# Fitting a minibinder to a helix and a strand edge

How does a small protein grip a surface that is part exposed backbone, part hydrophobic patch and part charge? This site on an M24 family metallopeptidase from Rhodobacterales sets a strand edge beside a helix, presenting polar groups to pair with and nonpolar groups to shield from water.

Target sequence: MTITQDDELQGLSVIGRIVANTVHAMSRALEPGITTQELDEIGRALLDAAGAVSAPEATYDFPGATCISVNEEIAHGIPGARVIKAGDLVNIDVSASKDGFFADTGATFQVPPVK

Starting minibinder, 87 residues: MTVRQVRDGDDLYVLVELDPDEIEEGDTVVAPGVFRRLDGEEVPLSPPQTMTVPKSAENPNGRFAVAFVFPDAADYVAVEPFSIEKR

The predicted pose of the binder on its target:
């Protein structure tokens, strides 16, 4: 890949939008009763569809596509059977790469009451 | 190090490019969680975002380029310098 200023901006914009879209979609799926594994599967499906590779999975064999930490969990929470509950604070961290460009995003969301 | 900030929708993108002599595999690029509103007040928004530099095979040009995306932060500017934490 030959990198120029235009190619660098395009590559960073592409991967940046992918992780942004992913974290926003995961935040919209937050509701009481979802497991962190189910939430991670949403993130994985979006990264796969966009042709992006999870950075923690590819780099460290992390057992998930995204890092999901609930309440007191320290960063890099491993998706699993934990069931998210109303009022939980859930940090979603999406790190991915595409075509040699990397992006990271993350935010903490409070889970709303059951609709 | 080249740092550029752009906005897309409601999100703030901080685009960081590092030359090979600035980083090594295993170093961590840290985007601080301190921002300034466009109206001037500094606020902490979130924990820092980080990205660990991968092995050179995963960075084929020897440069490291990363977009740190801060959701819902388009009304802000990131104000602290980015840092590199050595392995």
């Amino acid at each position: 890949m030959t990198i120029t200023q235009d190619d660098e901006l395009q590559g960073l914009s592409v991967i940046g939008r992918i992780v942004a879209n992913t974290v926003h979609a995961m935040s919209r799926a937050l509701e009481p009763g979802i497991t962190t594994q189910e939430l991670d599967e949403i993130g994985r499906a979006l990264l796969d569809a966009a042709g992006a590779v999870s950075a923690p999975e590819a780099t460290y064999d992390f057992p998930g596509a995204t890092c999901i930490s609930v309440n007191e969990e320290i960063a890099h929470g491993i998706p699993g059977a934990r069931v998210i509950k109303a009022g939980d604070l859930v940090n979603i961290d999406v790190s991915a790469s595409k075509d040699g460009f990397f992006a990271d995003t993350g935010a903490t969301f409070q889970v709303p009451p059951v609709k | 190090m080249t740092v550029r900030q752009v906005r897309d929708g409601d999100d703030l993108y901080v685009l960081v490019e590092l030359d090979p002599d600035e980083i090594e595999e295993g170093d961590t690029v840290v985007a601080p969680g301190v921002f300034r509103r466009l109206d001037g007040e500094e606020v902490p928004l979130s924990p820092p975002q980080t990205m660990t530099v991968p092995k050179s095979a995963e960075n084929p040009n020897g440069r490291f380029a990363v977009a740190f995306v801060f959701p819902d932060a388009a009304d802000y500017v990131a104000v602290e310098p980015f840092s590199i934490e050595k392995r």

All structures and binding changes here come from a computational model that judges predicted interfaces, and none is measured.

At the start, the binder strand from Phe64 to Val69 pairs with the target's backbone from Phe102 to Thr105, while other binder strands lie against the helix. Each candidate alters the best design so far, called the reference.

## 1. D8N and F68M

Do D8N and F68M hurt or help binding? They are predicted to hurt badly. Neutral Asn8 loses the salt bridge from the binder's first strand to target Arg17, and Met68 only grazes target Asp104, where Phe68 packed. The lost charge is a plausible cause, though either change could contribute.

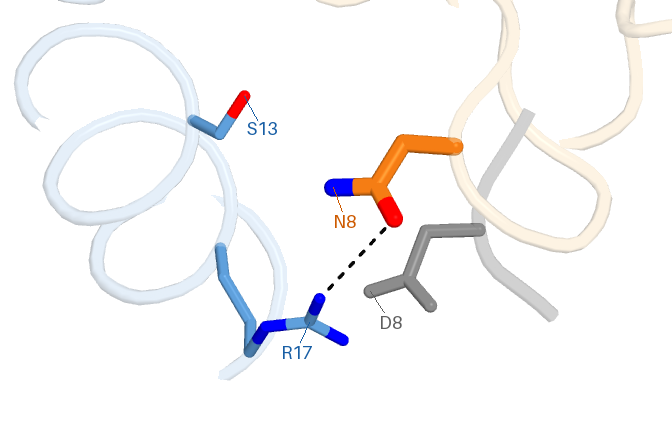
D8N, with the old side chain in gray, the new one in orange, and target Ser13 and Arg17 in blue. Only one of the repeated predictions is pictured each time, with dashes for its possible hydrogen bonds; a bond that most other predictions lack is treated as absent in the text.

## 2. E58D and V69M

What do E58D and V69M do to affinity? Predicted affinity falls sharply. Binder Val69 nestles against target Gly16, Val19 and Thr105. Met69 instead meets target Ala20 and His24 in a different pose, without its backbone hydrogen bonds, suggesting that it is too long. The loop change E58D removes only a glancing contact with target Phe102.

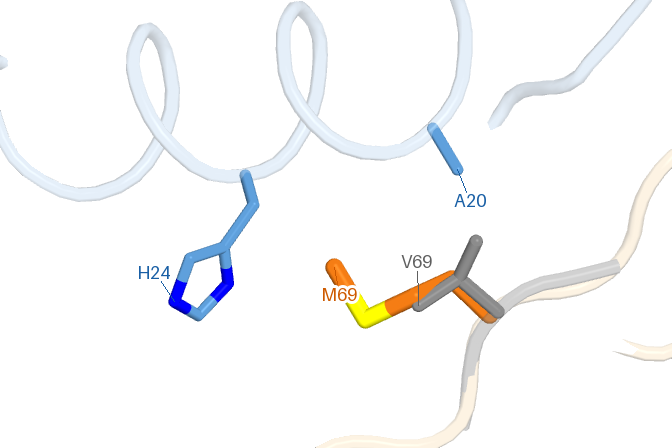
V69M near target Ala20 and His24, with the old binder laid onto the new pose.

## 3. V6I and P81D

Is binding gained or reduced with V6I and P81D? Gained, the model predicts, and both changes are kept. On the binder's first strand, the longer Ile6 just reaches target Leu9 and Ser13, perhaps adding nonpolar cover. Binder loop position 81 has no lasting contact before or after, but the two effects cannot be separated.

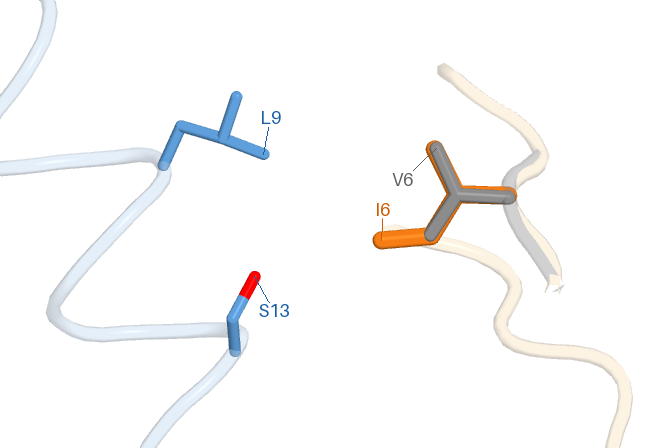
V6I beside target Leu9 and Ser13.

## 4. D11S and A67L

Does the candidate with D11S and A67L outperform the reference? No, it is predicted to bind far worse, with no reliable pose. In the reference, binder Asp11 hydrogen-bonds to target His24, while Ala67 fits against target Leu12 and Ala103 amid the paired backbones. Leucine may wedge those strands apart, and serine may not reach the histidine.

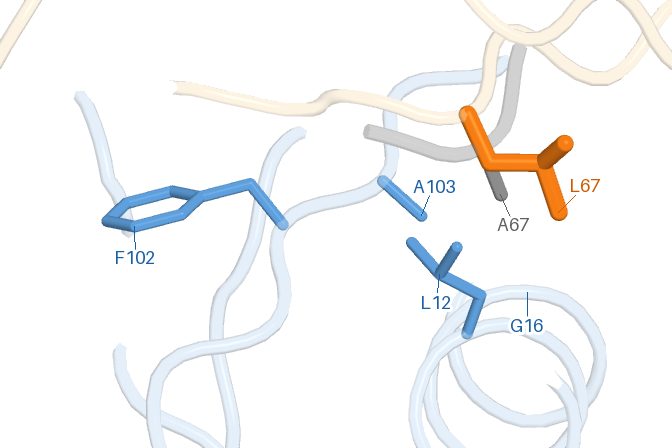
A67L among target Leu12, Gly16, Phe102 and Ala103.

## 5. A65V and F68I

Is binding lower or higher after A65V and F68I? Predicted binding is lower. Binder Val65 keeps contact with target Leu12 but trades target Phe101 for Glu8 and loses the backbone hydrogen bond to Phe102. Binder Ile68 only brushes target Asp104. Branching close to the backbone may disturb the strand pairing.

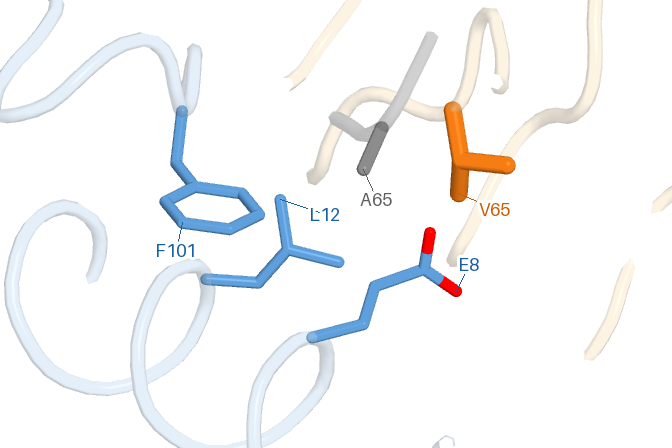
A65V with target Glu8, Leu12 and Phe101.

## 6. L15K and V69T

How do L15K and V69T change engagement with the target? They greatly weaken modelled engagement, and no dependable pose emerges. Binder Leu15 normally covers target Leu12, and binder Val69 meets target Val19. Putting a charge and a hydroxyl against these nonpolar groups probably makes burial costly, even though threonine resembles valine in shape.

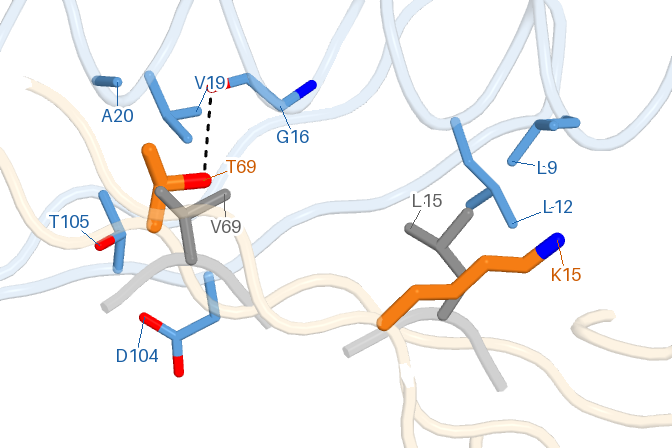
V69T and L15K with target residues including Leu12, Gly16, Val19 and Thr105.

## 7. F64I

Does F64I help or hurt? It hurts predicted binding. At the start of the binder's pairing strand, Phe64 rests against target Phe102, whereas Ile64 finds no lasting contact. This lone change suggests that the ring supplies reach and a flat surface that isoleucine cannot match.

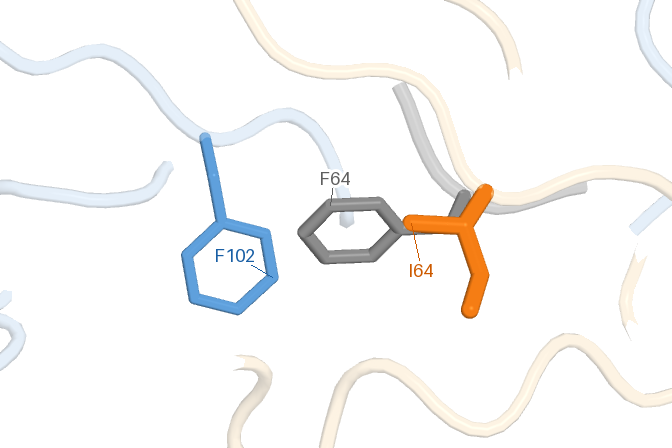
F64I beside target Phe102.

## 8. D8S and A67Q

How does affinity respond to D8S and A67Q? Computed affinity drops steeply, and the binder's placement becomes uncertain. Serine cannot reproduce the salt bridge from binder Asp8 to target Arg17. Glutamine brings a long polar side chain where binder Ala67 tucks a methyl group against target Leu12. Either could explain the loss.

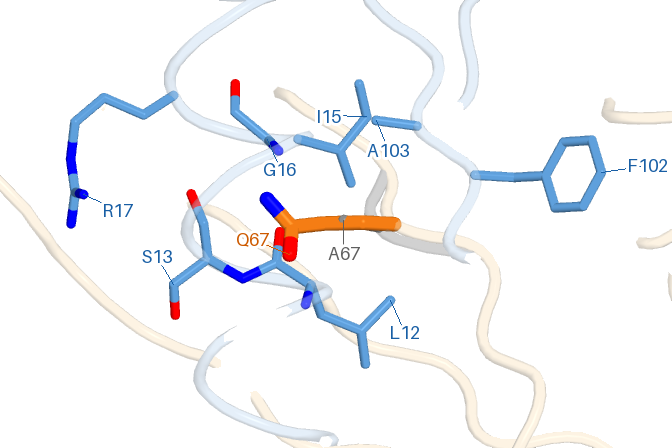
A67Q laid onto the earlier design's pose, near target residues including Leu12, Gly16 and Ala103.

## 9. A31S and S56N

Do A31S and S56N bring a gain or a reduction in binding? A predicted gain, so both join the reference. Neither loop position holds a steady target contact before or after. Elsewhere, binder Arg4 exchanges packing against target Leu9 for a salt bridge with target Asp6, but the contacts do not show how these changes would cause that.

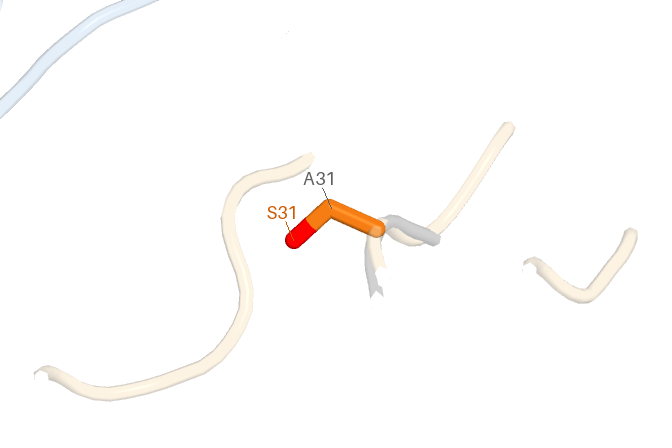
A31S, with no target residue close enough to draw.

## 10. D8E and P54S

Is the candidate with D8E and P54S a stronger binder than the reference? No, it is expected to underperform by a wide margin, and its pose is unresolved. Glutamate keeps the charge of binder Asp8, but its extra length may misplace that charge relative to target Arg17. Serine removes the rigid ring of binder loop residue Pro54, which lies against target Thr59 and Phe102.

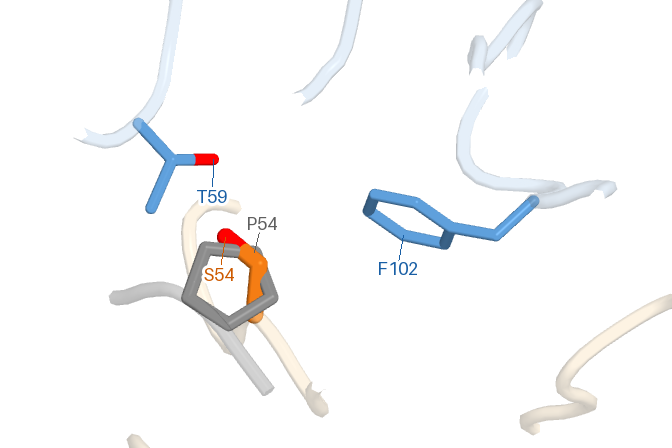
P54S laid onto the earlier design's pose, beside target Thr59 and Phe102.

## 11. D11M and E17Q

Does binding end up higher or lower with D11M and E17Q? Lower, by prediction. Both changes on the binder's second strand look reasonable locally: Gln17 replaces a like-charge encounter with target Glu8 by a hydrogen bond, and Met11 packs against target Ala20. However, binder position 17 leaves target Leu12, and binder Tyr13 loses its bond to the backbone of target Arg17. Those losses may outweigh the gains.

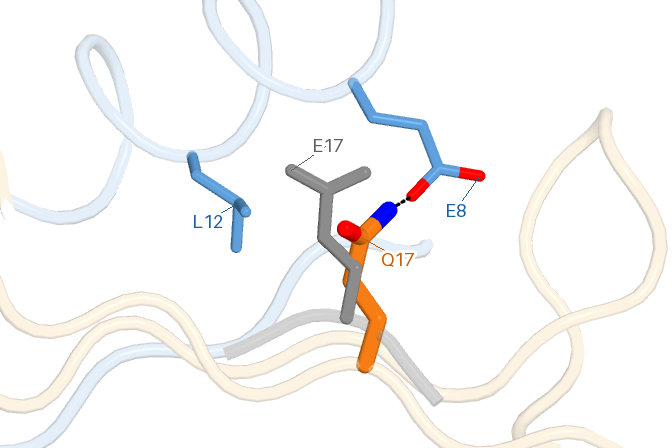
E17Q with target Glu8 and Leu12.

## 12. P44E

What does P44E do to engagement? It strengthens predicted engagement and is carried forward. This position on the binder's fifth strand has no persistent target contact with either residue, so contacts do not explain the result. Replacing proline restores a backbone NH, which might suit the binder's own fold.

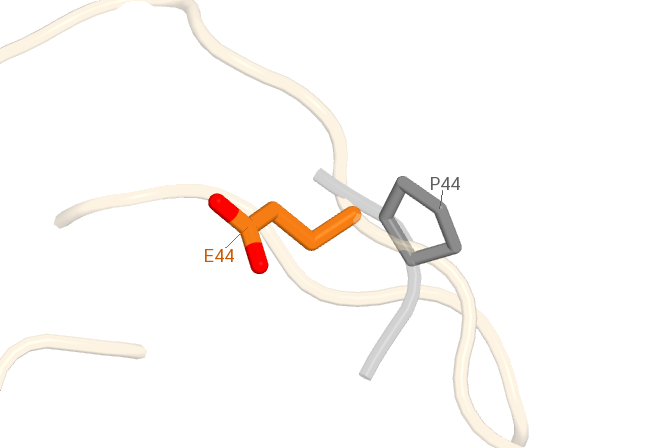
P44E, with no target residue near enough to show.

## 13. N59T

Does N59T hurt binding or help it? Neither: predicted binding is about the same, and the reference stays. In this binder loop, threonine preserves asparagine's hydrogen bond to target Glu8 and its packing against target Phe101. Contact with target Gly100 disappears, apparently at little net cost.

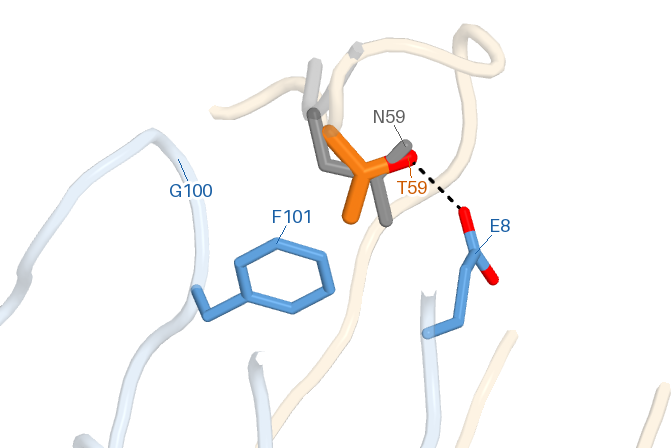
N59T with target Glu8, Gly100 and Phe101.

## 14. R4Y and V69Y

What is the effect of R4Y and V69Y on affinity? Modelled affinity decreases greatly. Binder Tyr4 packs against target Leu9, which arginine only skimmed, but the pose changes. Binder Tyr69 gives up the backbone bonds to target Asp104 and Thr105 and moves to Ala20 and His24 on the helix. Methionine does the same, again suggesting limited room.

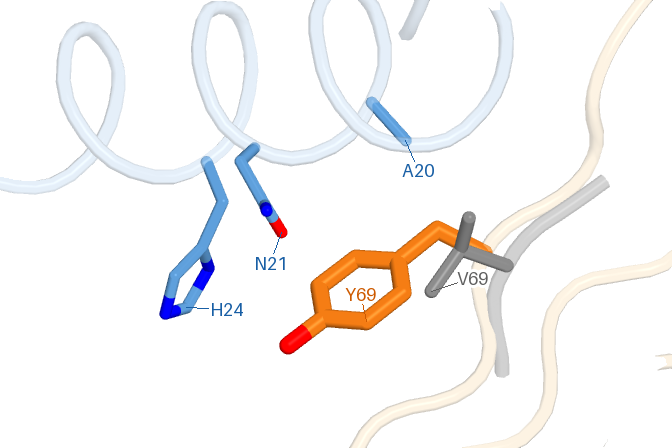
V69Y near target Ala20, Asn21 and His24, with the old binder laid onto the new pose.

## 15. L15I and N61D

Is binding reduced or gained with L15I and N61D? It is predicted to be reduced. Binder loop residue Asn61 hydrogen-bonds to target Glu8, whereas Asp61 confronts it with another negative charge. Binder Ile15 still covers target Leu12, so repulsion is the likelier explanation, although the altered branching may also matter.

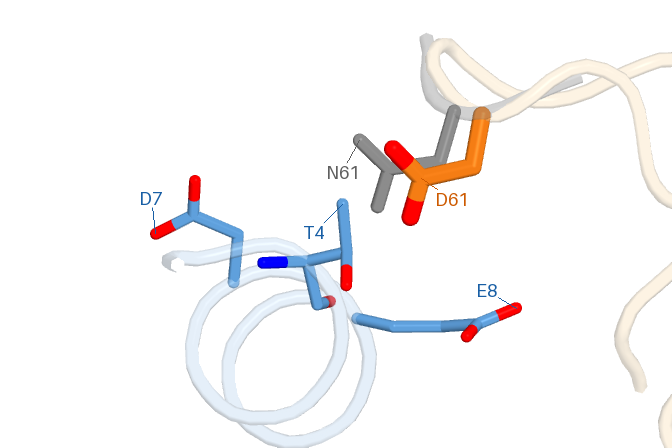
N61D near target Thr4, Asp7 and Glu8.

## 16. T50I and F64Y

Do T50I and F64Y let the binder outperform the reference? No, its computed binding is far weaker. Binder Ile50 grazes target Asp104 as threonine did, and binder Tyr64 still meets target Phe102. Packing against target Leu12, Val19 and His24 thins elsewhere, but the local contacts do not explain so large a loss.

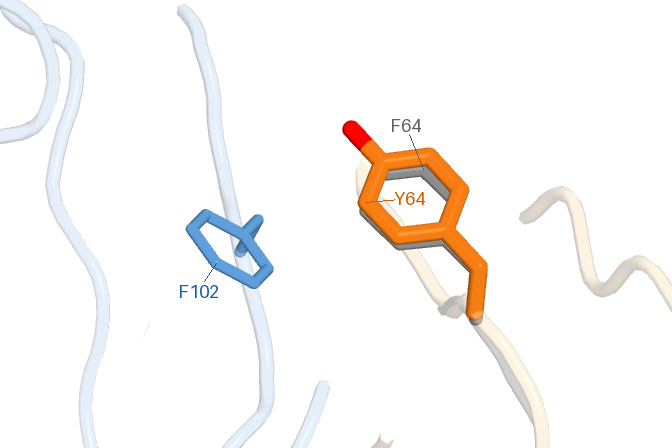
F64Y beside target Phe102.

## 17. Y13H and A65M

Is binding lower or higher following Y13H and A65M? Lower, in the model. Binder His13 stays against target Gly16 but loses tyrosine's hydrogen bonds to the helix backbone, probably for lack of reach. Binder Met65 retains alanine's contacts and adds target Glu8, possibly displacing binder Glu17 and Asn59, which both lose interactions there.

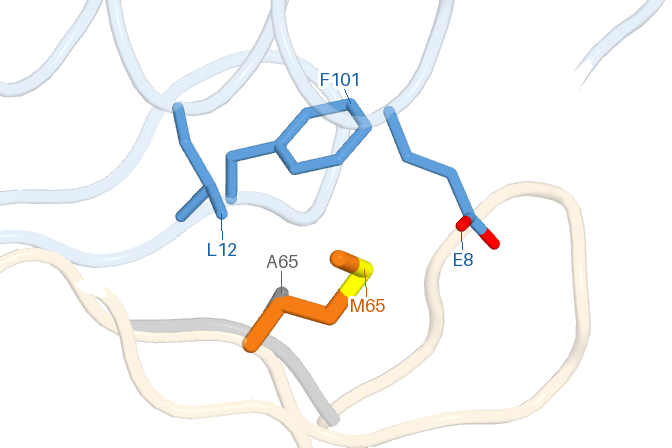
A65M with target Glu8, Leu12 and Phe101.

## 18. A67V

How does A67V alter engagement? It severely weakens predicted engagement. The pose shifts, and binder Val67 loses the packing against target Leu12 and Ala103 and the backbone bond to Phe102, keeping that to Asp104 and adding one to Thr105. With no accompanying change, this is the clearest sign that the position has little room beyond a methyl group.

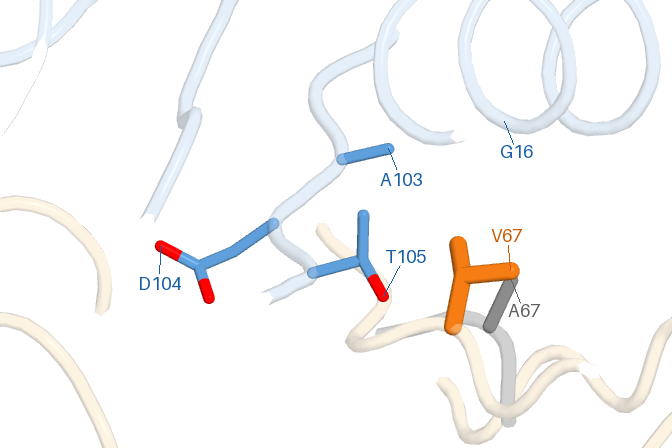
A67V near target Gly16, Ala103, Asp104 and Thr105, with the old binder laid onto the new pose.

## 19. T50Y and T52K

Do T50Y and T52K help or hurt? Neither, as predicted binding is essentially unchanged, and they are not kept. On the binder's sixth strand, Tyr50 skims target Asp104 just as threonine did, and Lys52 loses a faint contact with target Tyr60. Both positions appear peripheral.

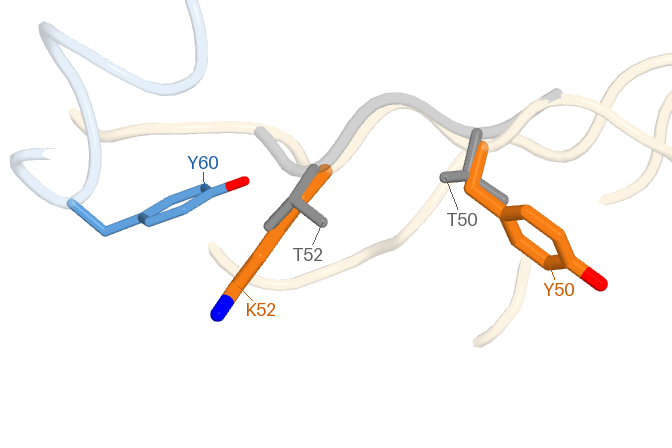
T50Y and T52K with target Tyr60.

## What this target wants from a binder

The best design carries V6I, A31S, P44E, S56N and P81D. It is predicted to bind far better than the start, with a confidently modelled interface.

Final sequence: MTVRQIRDGDDLYVLVELDPDEIEEGDTVVSPGVFRRLDGEEVELSPPQTMTVPKNAENPNGRFAVAFVFPDAADYVAVEDFSIEKR

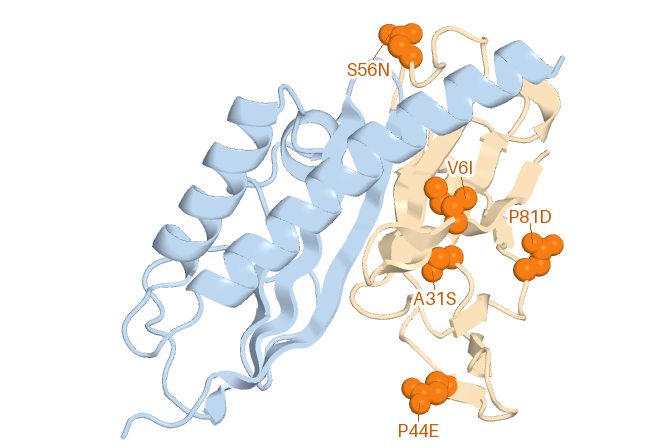
The final complex, with the target in pale blue, the binder in pale orange and side chains that differ from the start as orange spheres.

The predictions favor a binder strand paired closely with the target's backbone from Phe102 to Thr105. Along it, they favor an aromatic Phe64, small Ala65 and Ala67, and a compact, nonpolar Val69. Single changes support the choices at positions 64 and 67, while the others are inferred from paired changes.

Facing the helix, the favored binder sets nonpolar Ile6 and Leu15 against target Leu9 and Leu12, and acidic Asp8 against target Arg17. Binder Tyr13 reaches the helix backbone, and binder Asp11 bonds to target His24. Target Glu8 is met by binder Arg63 and by neutral hydrogen-bond donors at binder positions 59 and 61.

Apart from Ile6, the retained changes introduce polar residues away from the interface, so those regions deserve exploration. At the interface itself, the predictions argue against replacing binder Phe64 or Asp8, putting a charge at position 15 or an acid at 61, and adding bulk at 65, 67 or 69.